The starting design was a 91-residue helical minibinder, modelled against an ImmA/IrrE family metallo-endopeptidase from Bacillales. Every structure and every verdict on binding here came from a computed prediction, and none from an experiment.

The target sequence: MFHSTIRQIVNEAYKKRNICSLNDLSLETLSRRFMIDLDYSYSQTSSLQVGHYKLISLDKRIPSHYQRWDFFHELGHILLHNIDQKKALKGVSFFMELQAYRFALHASMPYFLIKKFCEVTPYTLSYVFNIPIFFAERRMEQIKTHITIKGGKII

The starting binder: MSEEEVEEIYSNVENESEEEIEDMLEDTKKDLVFALEEVIEFLEDSDDSDSDSDIKEEYKEIFIYIVDRLKIQMFLIMVYEEILRRKREEK

Backbone model:
Amino acid sequence: MFHSTIRQIVNEAYKKRNICSLNDLSLETLSRRFMIDLDYSYSQTSSLQVGHYKLISLDKRIPSHYQRWDFFHELGHILLHNIDQKKALKGVSFFMELQAYRFALHASMPYFLIKKFCEVTPYTLSYVFNIPIFFAERRMEQIKTHITIKGGKII
Amino acid sequence: MSEEEVEEIYSNVENESEEEIEDMLEDTKKDLVFALEEVIEFLEDSDDSDSDSDIKEEYKEIFIYIVDRLKIQMFLIMVYEEILRRKREEK
């Protein structure tokens, strides 16, 4: 249920901003088209939204494919959540993290590009999209659930 | 985390001064403590509030993600300590 909603949000956000190719998924292009300032620091990744101003500060200490995952995770918070300076109930905080996590799976490895692959495995997803294998494995699980249309038997 | 990923961490930080590495090590230890406290809160919430099978699976998924992120903090700490050991031996 939440998968289809988040998938639609990702698809609409990308379509609105002409994100339609693998080259469009570079962090430079994404930050520019989403109008988000991108910064790198020696601290944990974070994001800030004040009025119309948006910033993602990526942790430059960690491997680049983890930095790339962090970008999509923070993008999820920016698009799905109006950052409340005071935290809501604990259940809402967990729900927001789950939403951002699922947003990042869809946004970093979007289906409209995956459907063009000759071979879909966690390794090809990780390699092509430059995302840690851990998250590519999770994306593959989402795709398996979704592919009941094809029966899951196509190699 | 792979050897290549650990080596990438080294290359990202190894040229910083000893004082900067010490500061980053201390900050990363604090970050790890905060992350562990969040894991504890997550486990307390998942135990009390929701036992629906769909919600349990969502809790498992996000829990695994949180643990994977904790490992990064641990690897950062390990790299910083090794860098400091090497810099002190060069003197």

The binder's first helix lay along the target's stretch from K60 to H65. Its second helix reached the target's Y42, Q44, R61 and F94. Its third ran across a helical surface that included the target's F94, L98, Y101, F134 and F135. Each round tested a replacement in the incumbent, the best design up to that point.

The first round's replacement, Y59->H, was predicted to spare affinity for the target. In the binder's third helix, histidine rested against the target's F94 as tyrosine had, so a smaller ring seemed sufficient. The binder's E58 also picked up a salt bridge to the target's R102, with no net benefit.

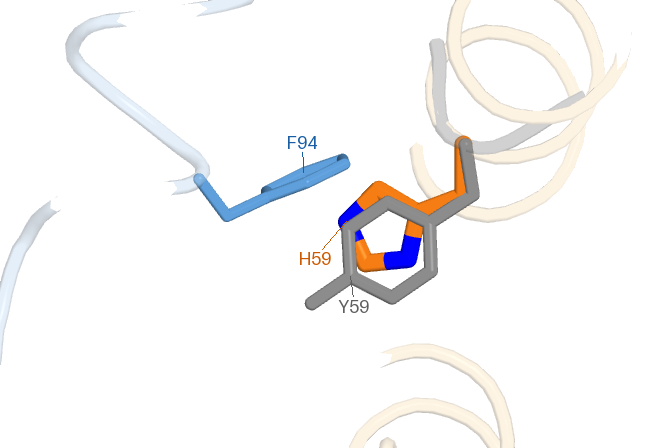
Y59->H beside the target's F94, with the old side chain in gray, the new one in orange and target residues in blue. The close-ups each come from a single predicted structure, whose polar contacts are dashed; the text follows the consensus of the predictions, so the two can differ.

With E16->Y, the prediction was that binding would be severely compromised. This glutamate, in the loop after the binder's first helix, had lain against the target's Y42 and hydrogen-bonded to it. The variant could not be placed reliably, so we can only infer that a bulky ring was a poor substitute for the carboxylate.

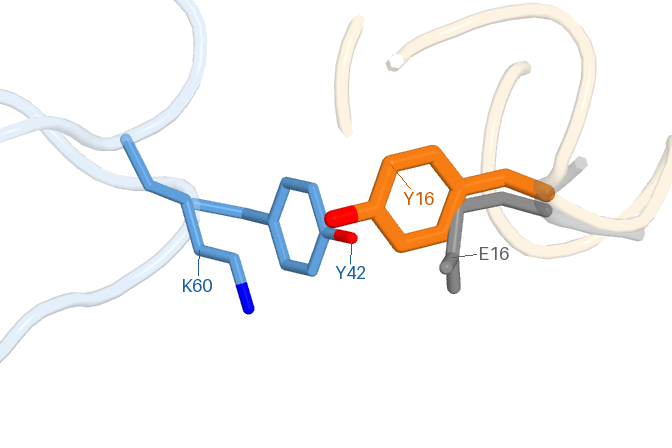
E16->Y, laid onto the earlier design's pose, with the target's Y42 and K60.

For T28->S, predicted affinity was flagged as sharply down. The threonine, in the binder's second helix, had hydrogen-bonded to the target's R61, and again the variant's position was uncertain. Serine keeps the hydroxyl, so perhaps the missing methyl had helped orient it, but no contacts were available to confirm this.

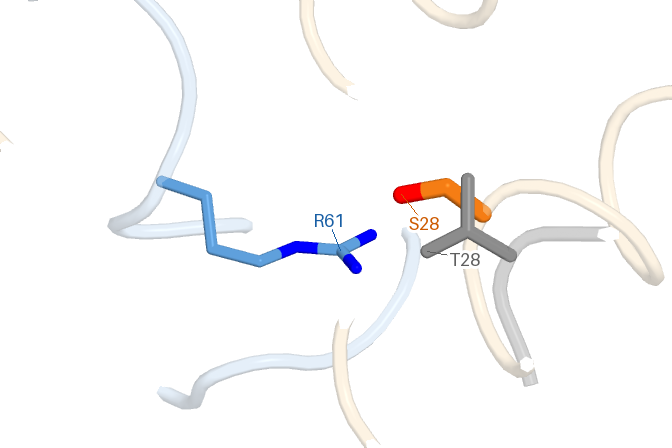
T28->S, laid onto the earlier design's pose, with the target's R61.

Once the binder acquired I62->L, the modelled complex was about as stable as before. From the third helix, both isomers nestled against the target's F94, E97 and L98. Moving the branch along an equally large hydrophobic side chain apparently mattered little.

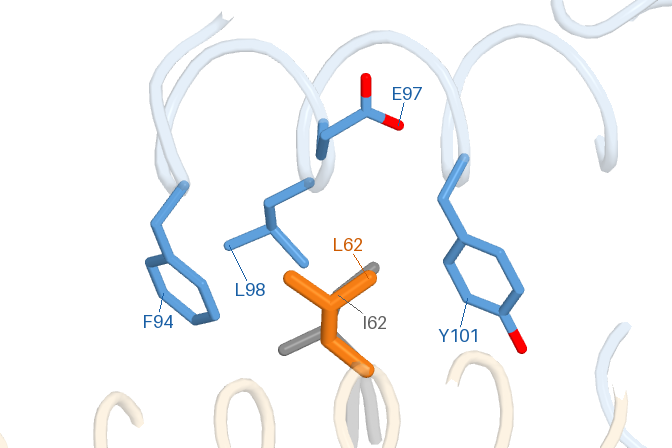
I62->L among the target's F94, E97, L98 and Y101.

The Y59->W replacement left predicted affinity essentially intact. The larger ring still met only the target's F94, while the binder's D68 lost touch with the target's F134. Extra aromatic surface had found no new partner.

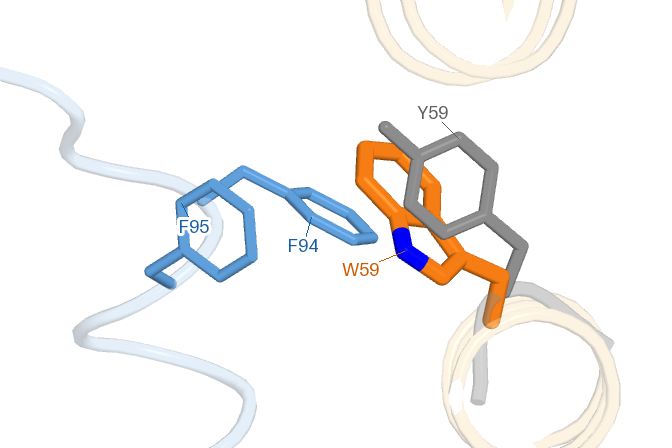
Y59->W near the target's F94 and F95.

With E58->D, binding was expected to improve, and this design became the incumbent. The shorter acid, in the binder's third helix, stayed against the target's L98 and added a salt bridge to R102. That pairing was chemically sensible, but glutamate had formed it in the first round without benefit, so the bridge alone was a doubtful explanation.

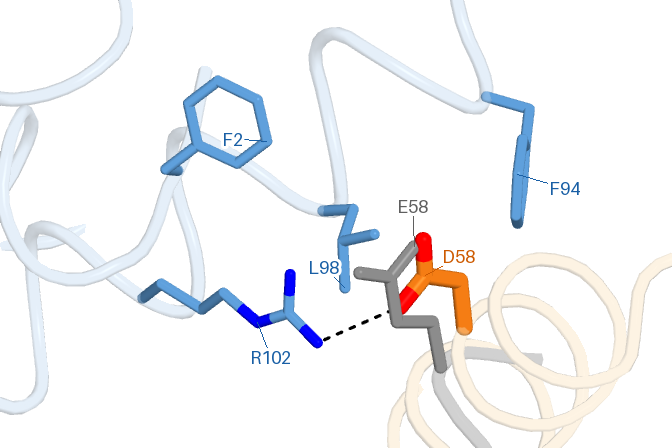
E58->D with the target's F2, F94, L98 and R102.

For D45->N, the affinity prediction came back flat. Neither side chain at this position in the binder's second helix made lasting contact with the target, so removing the charge presumably had little to disturb.

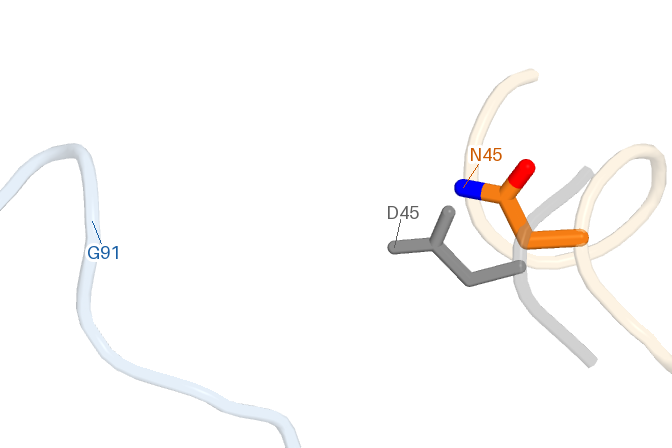
D45->N near the target's G91.

A binder carrying D31->S gave a complex predicted to be roughly as stable as the incumbent's. The aspartate, also in the second helix, had leaned on the target's Q44, which serine only grazed. That contact seemed to contribute little.

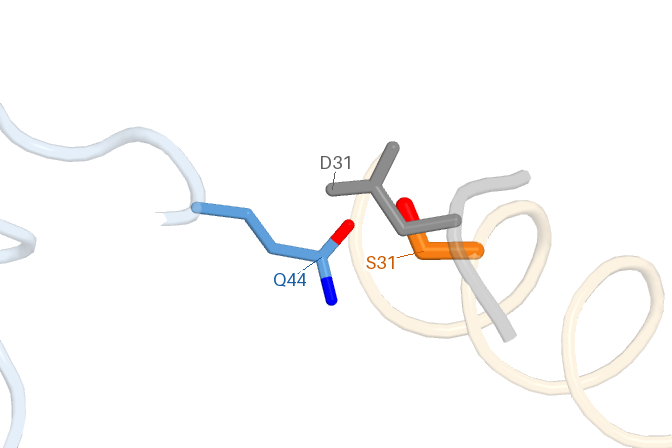
D31->S beside the target's Q44.

The D58->Q replacement had little effect on predicted affinity. Glutamine kept the contact with the target's L98 but, being neutral, gave up the salt bridge to R102. The bridge therefore looked dispensable, and the contacts left aspartate's earlier advantage over glutamate unexplained. The incumbent kept D58.

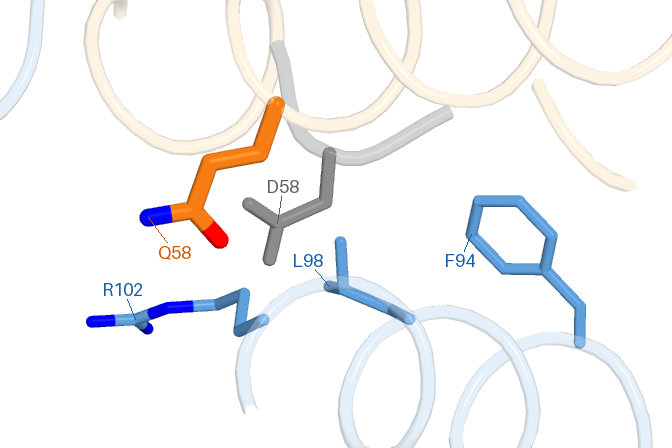
D58->Q with the target's F94, L98 and R102.

With Y59->I, binding was expected to remain much the same. Isoleucine had no steady hold on the target's F94, where tyrosine had rested. Even giving up the ring and its contact carried no evident cost.

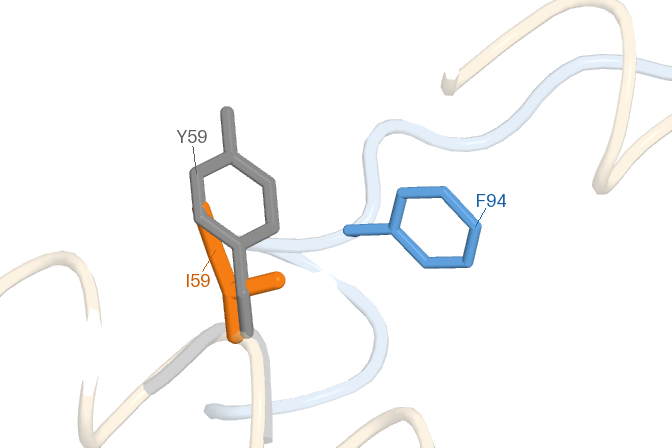
Y59->I near the target's F94.

For Y59->W, now tested alongside the binder's D58, predicted affinity was again level. Tryptophan simply took over the contact with the target's F94. Taken together, these variants suggested that binder position 59 was a tolerant edge of the interface.

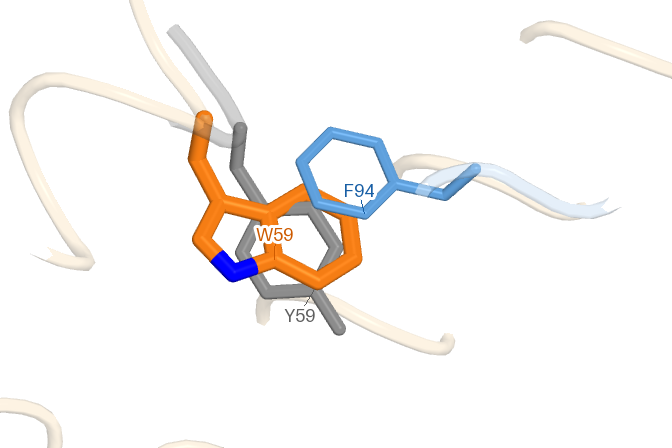
Y59->W beside the target's F94.

When the binder acquired I62->M, the modelled complex became more stable, and this design took over as the incumbent. Methionine touched the same target residues as isoleucine had in the preceding incumbent: F94, E97, L98 and Y101. The list of partners thus did not explain the gain. Plausibly, a long, flexible, unbranched chain fitted this largely hydrophobic patch better than either isoleucine or leucine.

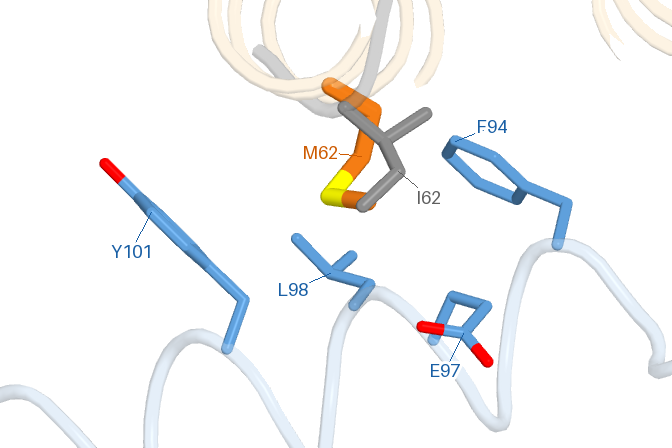
I62->M among the target's F94, E97, L98 and Y101.

The Y65->K replacement was predicted to weaken affinity. From the binder's third helix, tyrosine had sat among the target's W69, Y101 and F135. Lysine kept Y101, reached H73 and formed a salt bridge to E97, but abandoned W69 and F135. The binder's M62 also lost the target's Y101, while its M1 met the target's P63. A new charge pair apparently could not repay the loss of a broad ring in aromatic surroundings.

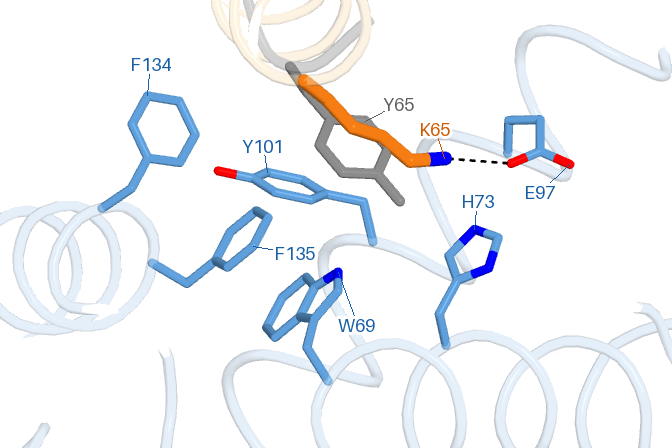
Y65->K with the target's W69, H73, E97, Y101, F134 and F135.

With E8->K, binding was expected to suffer badly. In the binder's first helix, glutamate had covered the target's P63 and hydrogen-bonded to both the backbone and side chain of S64. Lysine, which cannot accept such bonds, touched only the target's H65. The binder's E5, N12 and D31 also lost contacts, with the target's P63, K60 backbone and Q44 respectively. This suggested that the glutamate had helped seat the whole binder.

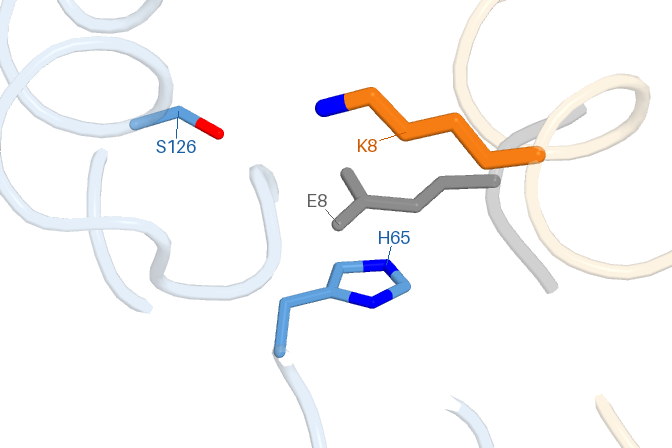
E8->K, with the old binder laid onto the new pose, near the target's H65 and S126.

For L76->W, predicted affinity fell steeply. Leucine, in the binder's third helix, had rested on the target's R61; tryptophan instead met the target's I62, P63 and Y66, and the binder shifted. Its E20 and M24 gained contacts with the target's R61, and its D31 a hydrogen bond to Q44. However, its E5 lost the target's P63 and the hydrogen bond to H65, and its E8 lost the bond to the S64 backbone. The ring was probably too large to fit without displacing the first helix.

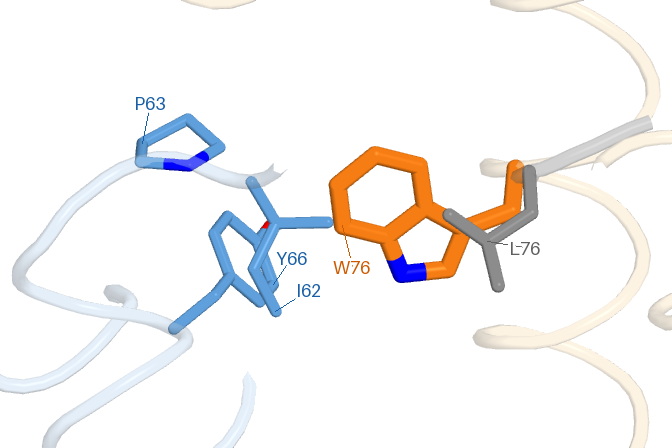
L76->W, with the old binder laid onto the new pose, against the target's I62, P63 and Y66.

Once the binder took on E5->S, the modelled complex was far less stable. Serine, in the first helix, still touched the target's P63, but lost glutamate's packing and hydrogen bond with H65. The binder's N12 and Y80 both lost hydrogen bonds to the target's R61. New contacts from the binder's E8 to the target's S64, and from its M24 to R61, did not compensate. Serine seemed too short to secure this end of the interface.

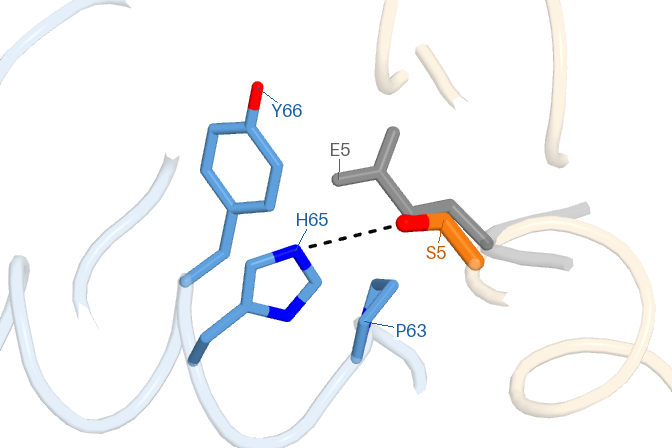
E5->S with the target's P63, H65 and Y66.

The D68->F replacement boosted predicted affinity and gave a new incumbent. In the binder's third helix, aspartate had touched only the target's F134, whereas phenylalanine engaged Y66, F134 and F135. The binder's E5 gained packing and a hydrogen bond with the target's Y66, and its Y65 a hydrogen bond to W69. In exchange, its R69 lost a salt bridge to the target's D70, and its I72 lost the target's I62. The likely benefit was that a ring suited this aromatic cluster better than a charge that prefers water.

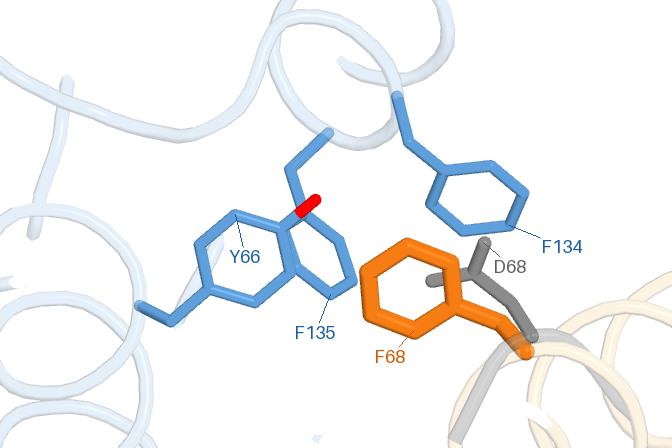
D68->F among the target's Y66, F134 and F135.

With E41->D, binding was expected to be practically untouched. Glutamate, in the binder's second helix, had only brushed the target's K90, and the shorter aspartate made no persistent contact. There had apparently been little to lose.

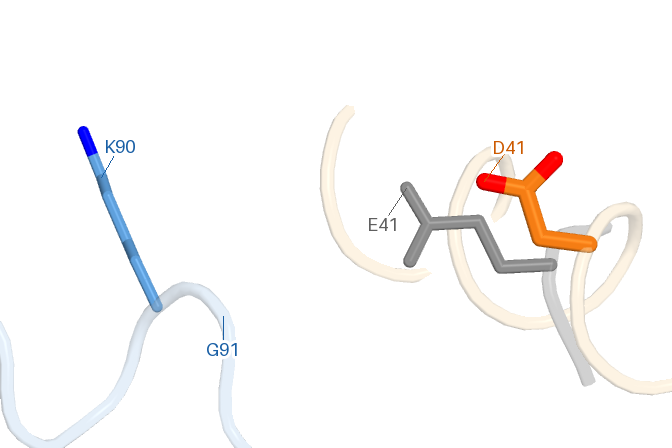
E41->D near the target's K90 and G91.

The best design overall carried E58->D + I62->M + D68->F, all in the third helix. It was predicted to bind far better than the starting design, with a confidently modelled interface.

Its sequence: MSEEEVEEIYSNVENESEEEIEDMLEDTKKDLVFALEEVIEFLEDSDDSDSDSDIKEDYKEMFIYIVFRLKIQMFLIMVYEEILRRKREEK

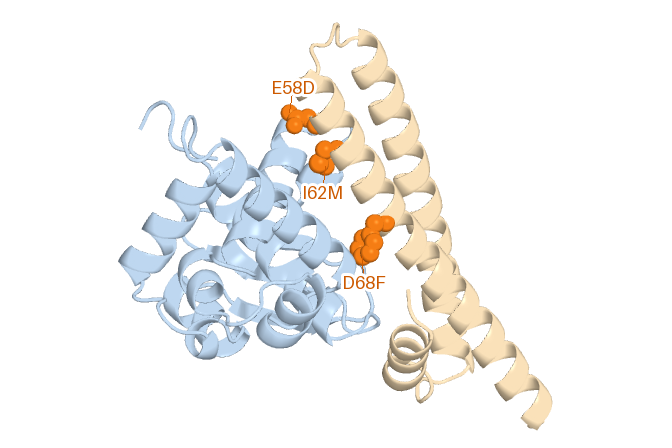
The whole final complex, with the target in pale blue, the binder in pale orange and the side chains that differ from the start as orange spheres.

So what did this target want from a binder? On its helical surface, the predictions favored hydrophobic and aromatic side chains: methionine at binder position 62 against the target's F94, L98 and Y101, tyrosine at 65 against W69, Y101 and F135, and phenylalanine at 68 against Y66, F134 and F135. Charged residues fared worse at both 65 and 68. At binder position 58, aspartate was preferred to glutamate, although neutral glutamine did about as well.

Around the target's Y42 and its stretch from K60 to Y66, the predictions favored preserving the existing fit. That meant keeping the binder's hydrogen-bonding E5, E8, E16 and T28, along with a moderately sized hydrophobic residue such as L76. The changes to avoid were shortening at 5 or 28, reversing the charge at 8, and adding a bulky ring at 16 or 76. Binder positions 31, 41, 45 and 59 tolerated the replacements tried, but offered no predicted gain.